# Substitutions in a minibinder against a Gorganvirus tail assembly chaperone

A tyrosine in a loop of the target, a putative tail assembly chaperone from Gorganvirus, lies against the first helix of a 79-residue minibinder. Nearby are hydrophobic side chains and scattered polar and charged groups. The structures and binding outcomes here are all predictions, with no affinity measurements behind them.

Target: MNISKLSNALGALVKDDTKWLTISDSFKLCVGRLSVESQVYNSRMSDWVSKNKQVDQEFFNNIYAYVINEDTVSFISEVLIIDWDLIDDDGKKVKFTSKGIKEILEHPSLGVPICTRVLQFAMLGENFNAKWEDKIVKNS

Starting binder: MSNIRFHSMFSLAAFKMANPEYRGEPVPEGDEELLEFLIRMLEDVIKKLEDPGADKELLEAIKEEIIAIIKALIRKINQ

Modelled complex:
């Protein structure tokens, strides 16, 4: 078994709670894994549900059908998106805010494609596989 | 907490997408009824995985998630 195959096998057993999704060279999103096994997801979902009274089966049907509306944008922005790495035209980093990400997701031409990519990314557990080689380097 | 029940709703939504003919009942509110519901849904997912035309990648992900929910629910019941 070569090192790459071992690294992939170990990553499949251990999943990270968040991963970075590249939208463009100047725009990346920190996305949470959509799983009951993720503490990041569980904490944020609990907070979000306490504020949103119409969370029912139809809402979840809409999420899996990629229906992008006010409720699903709220879920994506407040539960799934943790942070961003955003560089403005002057090369300066832009500070992450909940209001800022929601404004991007509500953008008439950019919002739907970004929401869809975030949902597709968050739903696939393989996107959150840990790389043990990186963990060893960081811990050493 | 209600995250177990809400995530069961995600699993049902995903399974209905992978198996549009599925006519499961609404996700129950009680823990013991929910456990029975999840076990039946897991059996149905496993059976659908035998279908040559099935979306196996999606169904395997749904299976993993249902198992995780069942484990969490059993821990809650045993408290």
């Amino acid at each position: 078994m070569n090192i790459s195959k071992l690294s992939n096998a170990l990553g499949a057993l251990v999943k990270d709670d968040t991963k970075w999704l590249t939208i463009s060279d100047s725009f990346k999103l920190c996305v949470g894994r959509l799983s009951v096994e993720s503490q990041v997801y569980n904490s944020r979902m609990s907070d979000w549900v306490s504020k949103n009274k119409q969370v029912d089966q139809e809402f979840f049907n809409n999420i899996y059908a990629y229906v992008i509306n006010e409720d699903t944008v709220s879920f994506i922005s407040e539960v799934l998106i943790i942070d961003w790495d955003l560089i403005d035209d002057d090369g300066k980093k832009v500070k992450f805010t909940s209001k800022g990400i929601k404004e991007i997701l509500e953008h008439p031409s950019l919002g739907v494609p970004i929401c869809t990519r975030v949902l597709q990314f968050a739903m696939l557990g393989e996107n959150f596989n840990a790389k043990w080689e990186d963990k060893i380097v960081k811990n050493s | 907490m209600s995250n177990i029940r809400f995530h069961s709703m995600f699993s049902l939504a995903a399974f209905k997408m992978a198996n549009p003919e599925y006519r499961g009942e609404p996700v129950p509110e009680g823990d013991e009824e929910l456990l029975e519901f999840l076990i039946r849904m897991l059996e149905d997912v496993i059976k659908k995985l035998e279908d040559p035309g099935a979306d196996k990648e999606l169904l395997e992900a749904i299976k993993e998630e249902i198992i995780a929910i069942i484990k969490a629910l059993i821990r809650k019941i045993n408290q």

The binder makes contact through helices 1 and 3. Each step alters the reference, meaning the best design so far, and is compared with it.

## Step 1: A14I

Binder Ala14, in helix 1, rests against the target's Tyr64. What happens when it becomes isoleucine?

The substitution is predicted to impair binding, and Ala14 stays. The variant has no reliable docked pose, perhaps because a branched side chain crowds the tyrosine.

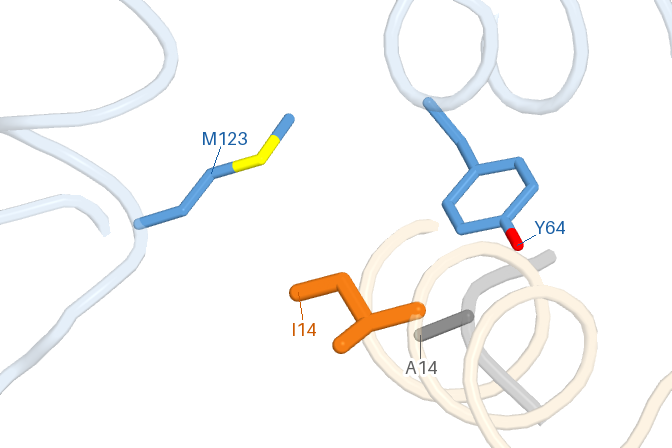
A14I near target Tyr64 and Met123, with the old side chain gray, the new one orange and target residues blue. These views use one predicted model apiece and draw its polar contacts as dashes; only those that persist from model to model count as bonds in the text.

## Step 2: F6L

Phe6, in binder helix 1, lies against target Val49, Val55 and Phe60. How does leucine compare?

Computed binding goes down, so the reference is unchanged. The binder cannot be placed with confidence. Leucine is also hydrophobic, but may be too short to span this patch.

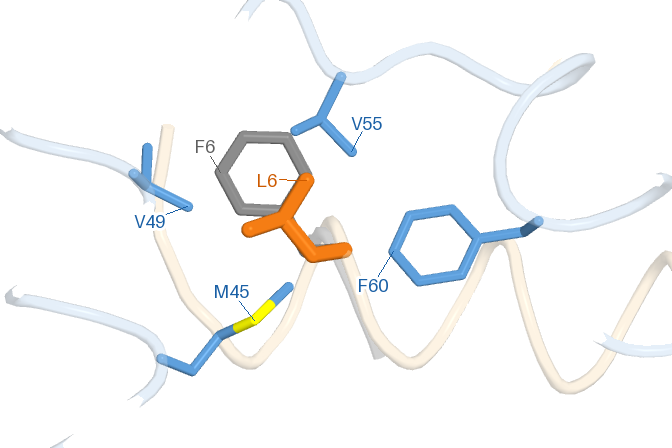
F6L with target Met45, Val49, Val55 and Phe60.

## Step 3: F6R/S11I/L58Q

Binder Phe6 covers that same patch, while Ser11 in helix 1 and Leu58 in helix 3 make no lasting target contact. What follows from arginine, isoleucine and glutamine, respectively?

The combination is predicted to improve binding and becomes the reference. Arg6 lies against target Met45, Val49 and Phe60, plausibly using its long aliphatic stem. Gln58 hydrogen-bonds to target Tyr64, and Ile11 has no consistent partner. Binder Phe10 gains target Met123, while binder Leu12 and Ala13 lose some packing. No single substitution can be credited.

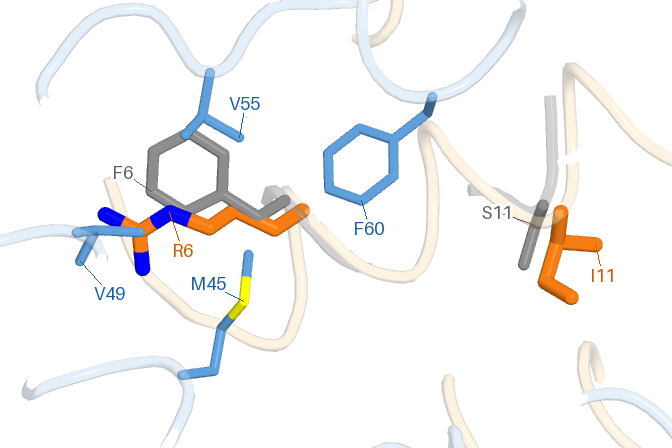
F6R and S11I with target Met45, Val49, Val55 and Phe60.

## Step 4: A13G

Ala13, in binder helix 1, touches target Asn61. What does removing its methyl group do?

This is predicted to be deleterious, and alanine is kept. Gly13 only grazes target Gln57, Asn61 and Tyr64, and binder Gln58 loses its hydrogen bond. Glycine probably sacrifices both snug packing and helix stability.

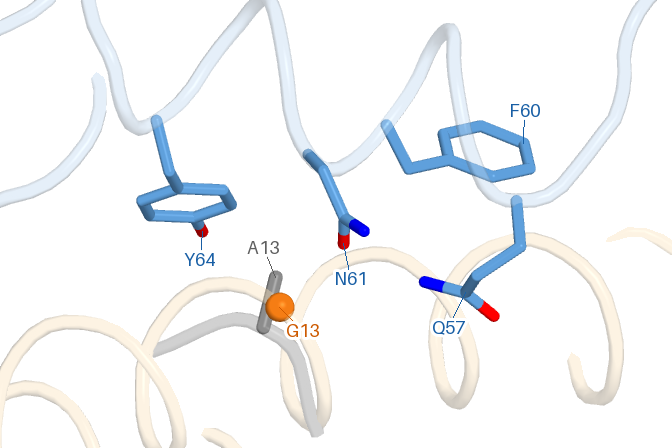
A13G with target Gln57, Phe60, Asn61 and Tyr64.

## Step 5: M9E

Binder Met9, in helix 1, packs against target Asp56, Gln57 and Phe60, and its backbone hydrogen-bonds to Gln57. How does glutamate fare here?

It is predicted to diminish binding, so Met9 remains. Glu9 keeps no stable contact. A carboxylate is likely a poor neighbor for both the acidic Asp56 and the nonpolar Phe60.

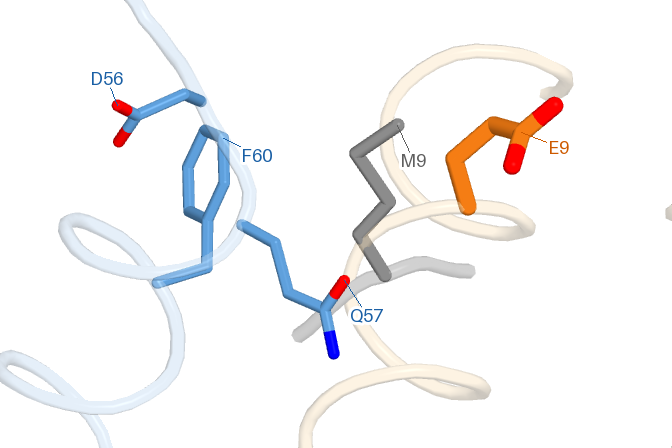
M9E with target Asp56, Gln57 and Phe60.

## Step 6: E65D

In helix 3, binder Glu65 forms a salt bridge with target Arg33 and a hydrogen bond with Ser35. What is the effect of shortening it to aspartate?

The change is predicted to be roughly neutral, and the reference keeps Glu65. Asp65 holds neither partner, which suggests these polar links add little net benefit, perhaps because water competes for them.

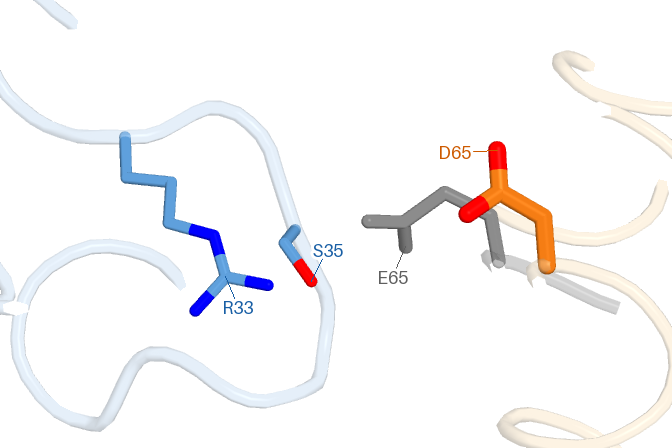
E65D with target Arg33 and Ser35.

## Step 7: H7F/A14L/V27T

In binder helix 1, His7 lies along target Leu34, Ser35 and Val36, and Ala14 meets Tyr64. The binder's loop residue Val27 just brushes target Gln57. What do phenylalanine, leucine and threonine do together?

Computed binding goes down sharply, and none is retained. No trustworthy pose emerges. Crowding at position 14 would agree with step 1, but the other substitutions could equally be responsible.

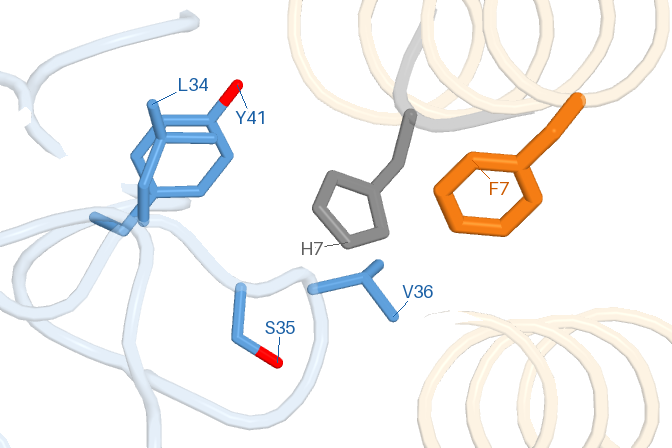
H7F, with the variant laid onto the earlier design's pose, beside target Leu34, Ser35, Val36 and Tyr41.

## Step 8: M9F

Binder Met9 spans target Asp56, Gln57 and Phe60. What if an aromatic ring takes its place?

Phenylalanine is predicted to impair binding and is not adopted. It preserves the backbone hydrogen bond and the packing against Gln57 and Phe60, but loses Asp56. A rigid ring may follow this surface less closely than flexible methionine.

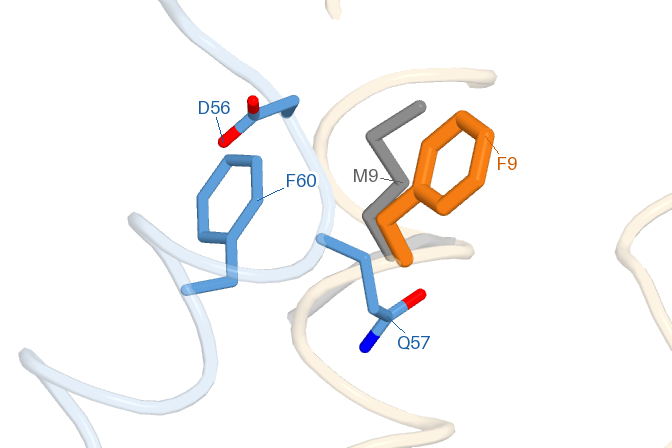
M9F with target Asp56, Gln57 and Phe60.

## Step 9: F10W

Phe10, in binder helix 1, sits among target Leu34, Phe60, Ile63, Tyr64 and Met123. How does the larger tryptophan compare?

It is predicted to be deleterious, leaving the reference as it was. Trp10 reaches the same residues except Ile63, suggesting that the indole is too bulky to settle fully into this hydrophobic pocket.

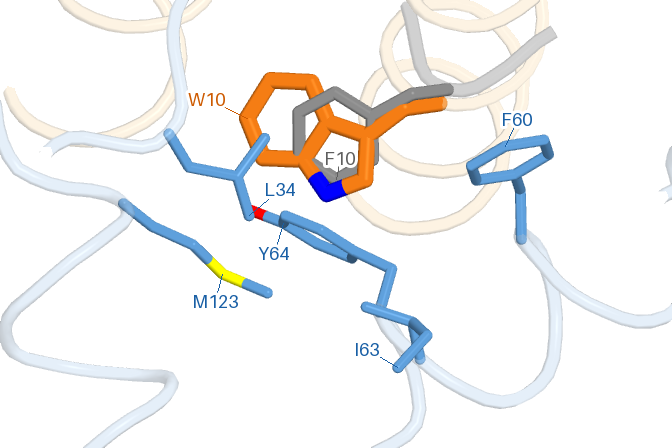
F10W with target Leu34, Phe60, Ile63, Tyr64 and Met123.

## Step 10: R6S/L12S/A68P

Binder Arg6 covers target Met45, Val49 and Phe60, while Leu12, also in helix 1, skims Gln57. In helix 3, Ala68 touches target Glu37. What comes of two serines and a proline?

The set is predicted to diminish binding greatly and is discarded. The docking becomes uncertain. Serine offers little packing surface and proline can disrupt a helix, but their effects cannot be separated here.

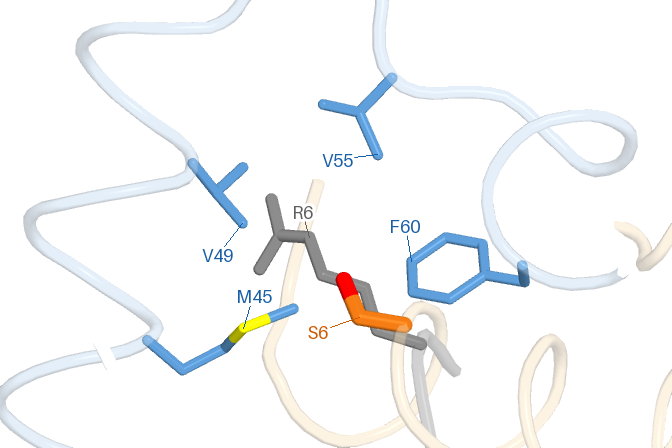
R6S with target Met45, Val49, Val55 and Phe60.

## Step 11: M9H

The reference still sets Met9 against target Asp56, Gln57 and Phe60. How does histidine behave there?

Computed binding goes down, and methionine stays. His9 scarcely reaches Gln57, and the pose shifts. Binder His7 gains target Tyr41 but loses Leu34, while binder Arg6 leaves target Met45 and Phe60. Together, the position 9 variants suggest a preference for a flexible, nonpolar chain.

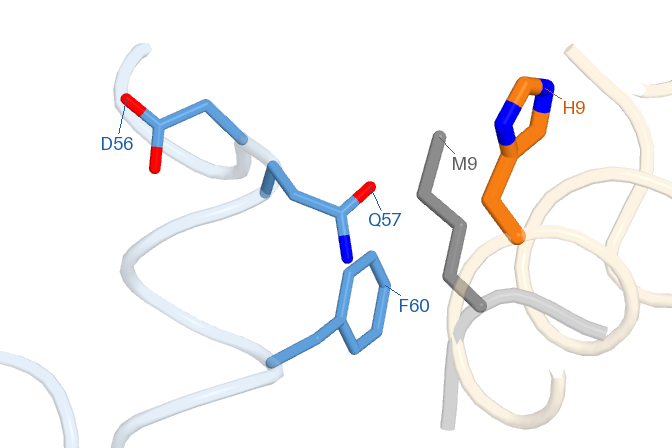
M9H with target Asp56, Gln57 and Phe60.

## Step 12: H7V

Binder His7 runs alongside target Leu34, Ser35 and Val36. What does valine alone do at this position?

It is predicted to impair binding severely, so His7 is kept. No dependable pose is found. Valine is shorter, lacks polar atoms and suits helices poorly, any of which might explain the loss.

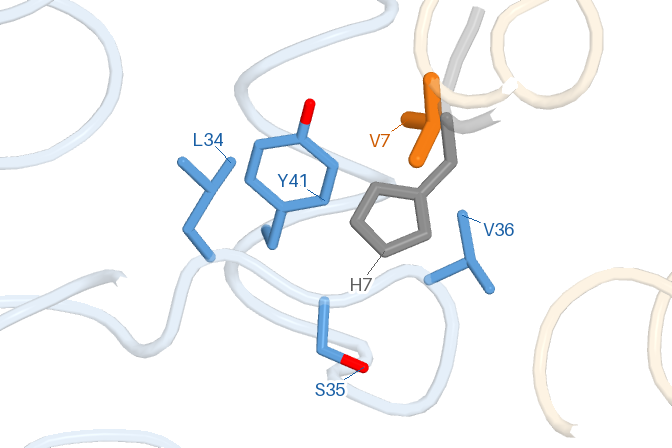
H7V with target Leu34, Ser35, Val36 and Tyr41.

## Step 13: M17F

Met17, in binder helix 1, leans on target Tyr64. What happens when it becomes phenylalanine?

The substitution is predicted to boost binding greatly, giving a new reference. Phe17 still meets Tyr64, and binder Asn3 loses a hydrogen bond to target Asn42, so the contacts alone do not explain the gain. Favorable packing between aromatic rings is a plausible cause.

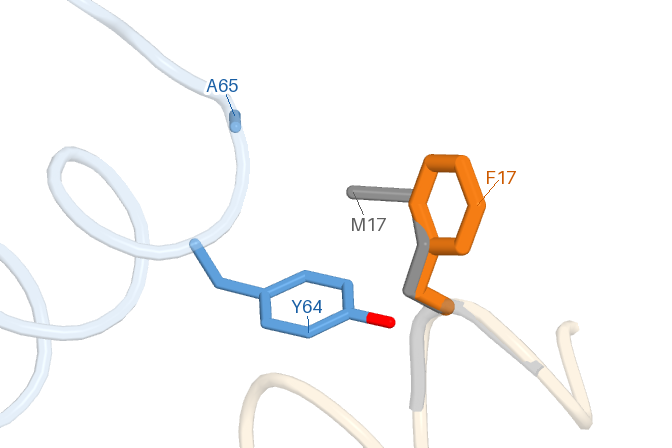
M17F with target Tyr64 and Ala65.

## Step 14: F17I

Binder Phe17 now sits against target Tyr64. How does isoleucine compare in the same place?

Computed binding goes down steeply, and Phe17 remains. Ile17 touches both Tyr64 and target Ala65, so reaching another residue is no guarantee of a better fit. With methionine and isoleucine both behind phenylalanine, a flat aromatic face seems to matter more than hydrophobicity alone.

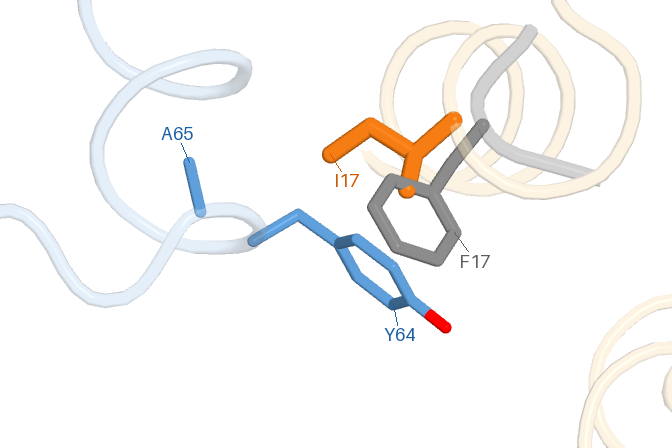
F17I with target Tyr64 and Ala65.

## Step 15: E64G

Binder Glu64, in helix 3, forms a salt bridge with target Lys15. What follows if it becomes glycine?

The change is predicted to be deleterious, so glutamate is retained. Gly64 has no regular target contact. The cost could come from the lost charge pair, a more flexible helix, or both.

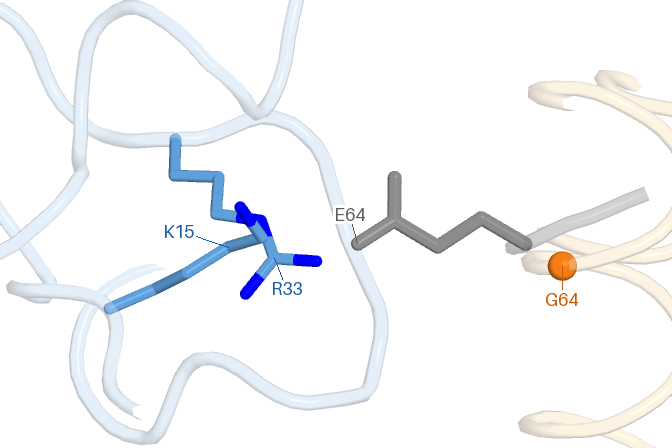
E64G with target Lys15 and Arg33.

## Step 16: F10I

Binder Phe10 occupies the pocket lined by target Leu34, Phe60, Ile63, Tyr64 and Met123. What is the effect of the smaller isoleucine?

It is predicted to improve binding, and this design becomes the reference. Ile10 keeps all those neighbors except Met123. Binder Met1 and Arg5 now engage target Gln57, and binder His7 hydrogen-bonds to target Tyr41. In exchange, binder Met9 loses target Asp56 and its backbone bond to Gln57, and binder Asn3 loses its bond to the target's Asn42 backbone. A compact side chain may let the helix seat better, consistent with tryptophan's result.

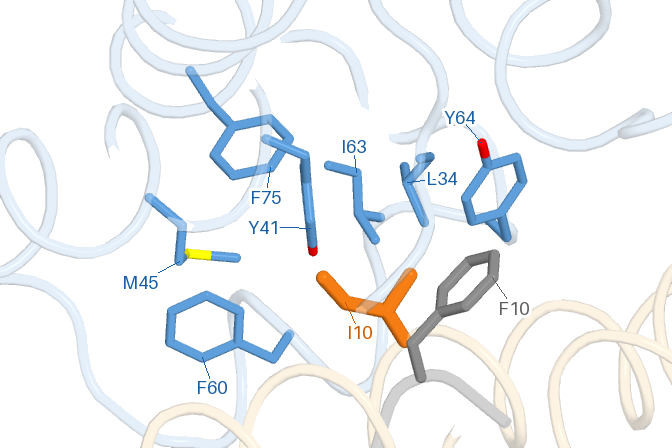
F10I with target Leu34, Tyr41, Met45, Phe60, Ile63, Tyr64 and Phe75.

## Step 17: A13M

Binder Ala13 rests on target Asn61. What does lengthening it to methionine do?

This is predicted to diminish binding, and alanine stays. Met13 reaches target Asn61, Asn62 and Tyr64, and binder Ile62 gains target Met123. The added contacts do not explain the decline, though a long nonpolar chain may fit poorly between the helix and these asparagines.

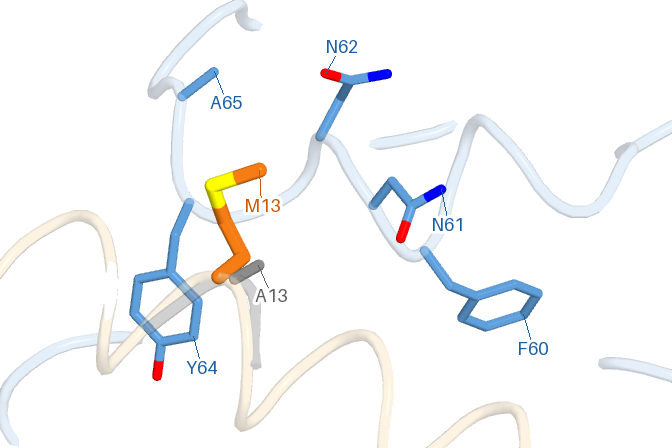
A13M with target Phe60, Asn61, Asn62, Tyr64 and Ala65.

## The resulting design

The best design comes from step 16 and carries F6R/F10I/S11I/M17F/L58Q. It is predicted to improve binding greatly over the start, and its interface is modelled with confidence.

Final binder: MSNIRRHSMIILAAFKFANPEYRGEPVPEGDEELLEFLIRMLEDVIKKLEDPGADKEQLEAIKEEIIAIIKALIRKINQ

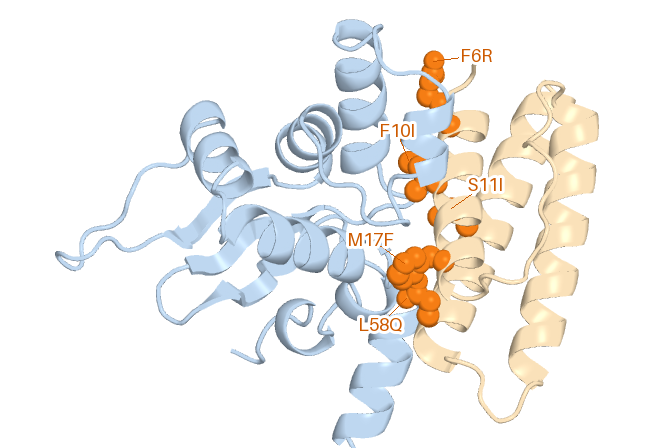
The final complex, with the target pale blue, the binder pale orange and side chains that differ from the start as orange spheres.

## What this target wants

The predictions favor a binder whose first helix packs closely against target Leu34, Phe60 and Tyr64. Binder position 17 does best with an aromatic ring beside Tyr64. Position 10 prefers compact isoleucine to phenylalanine or tryptophan in the hydrophobic pocket, and position 9 prefers flexible methionine across target Gln57 and Phe60.

Histidine is favored at binder position 7, where it lines target Leu34 through Val36 and hydrogen-bonds to Tyr41. Alanine is the best tested choice at binder positions 13 and 14. Position 6 appears to need a side chain that reaches across target Val49 and Phe60, although arginine succeeds only in a combination that leaves its own contribution unknown. In binder helix 3, glutamate is preferred to glycine at position 64, while position 65 tolerates aspartate.

The predictions argue against extra bulk at binder positions 10, 13 and 14, glycine at 13 or 64, valine at 7, leucine at 6, isoleucine at 17, and a charge or ring at 9. Across this site, the shape of a side chain appears to matter more than how many target residues it touches.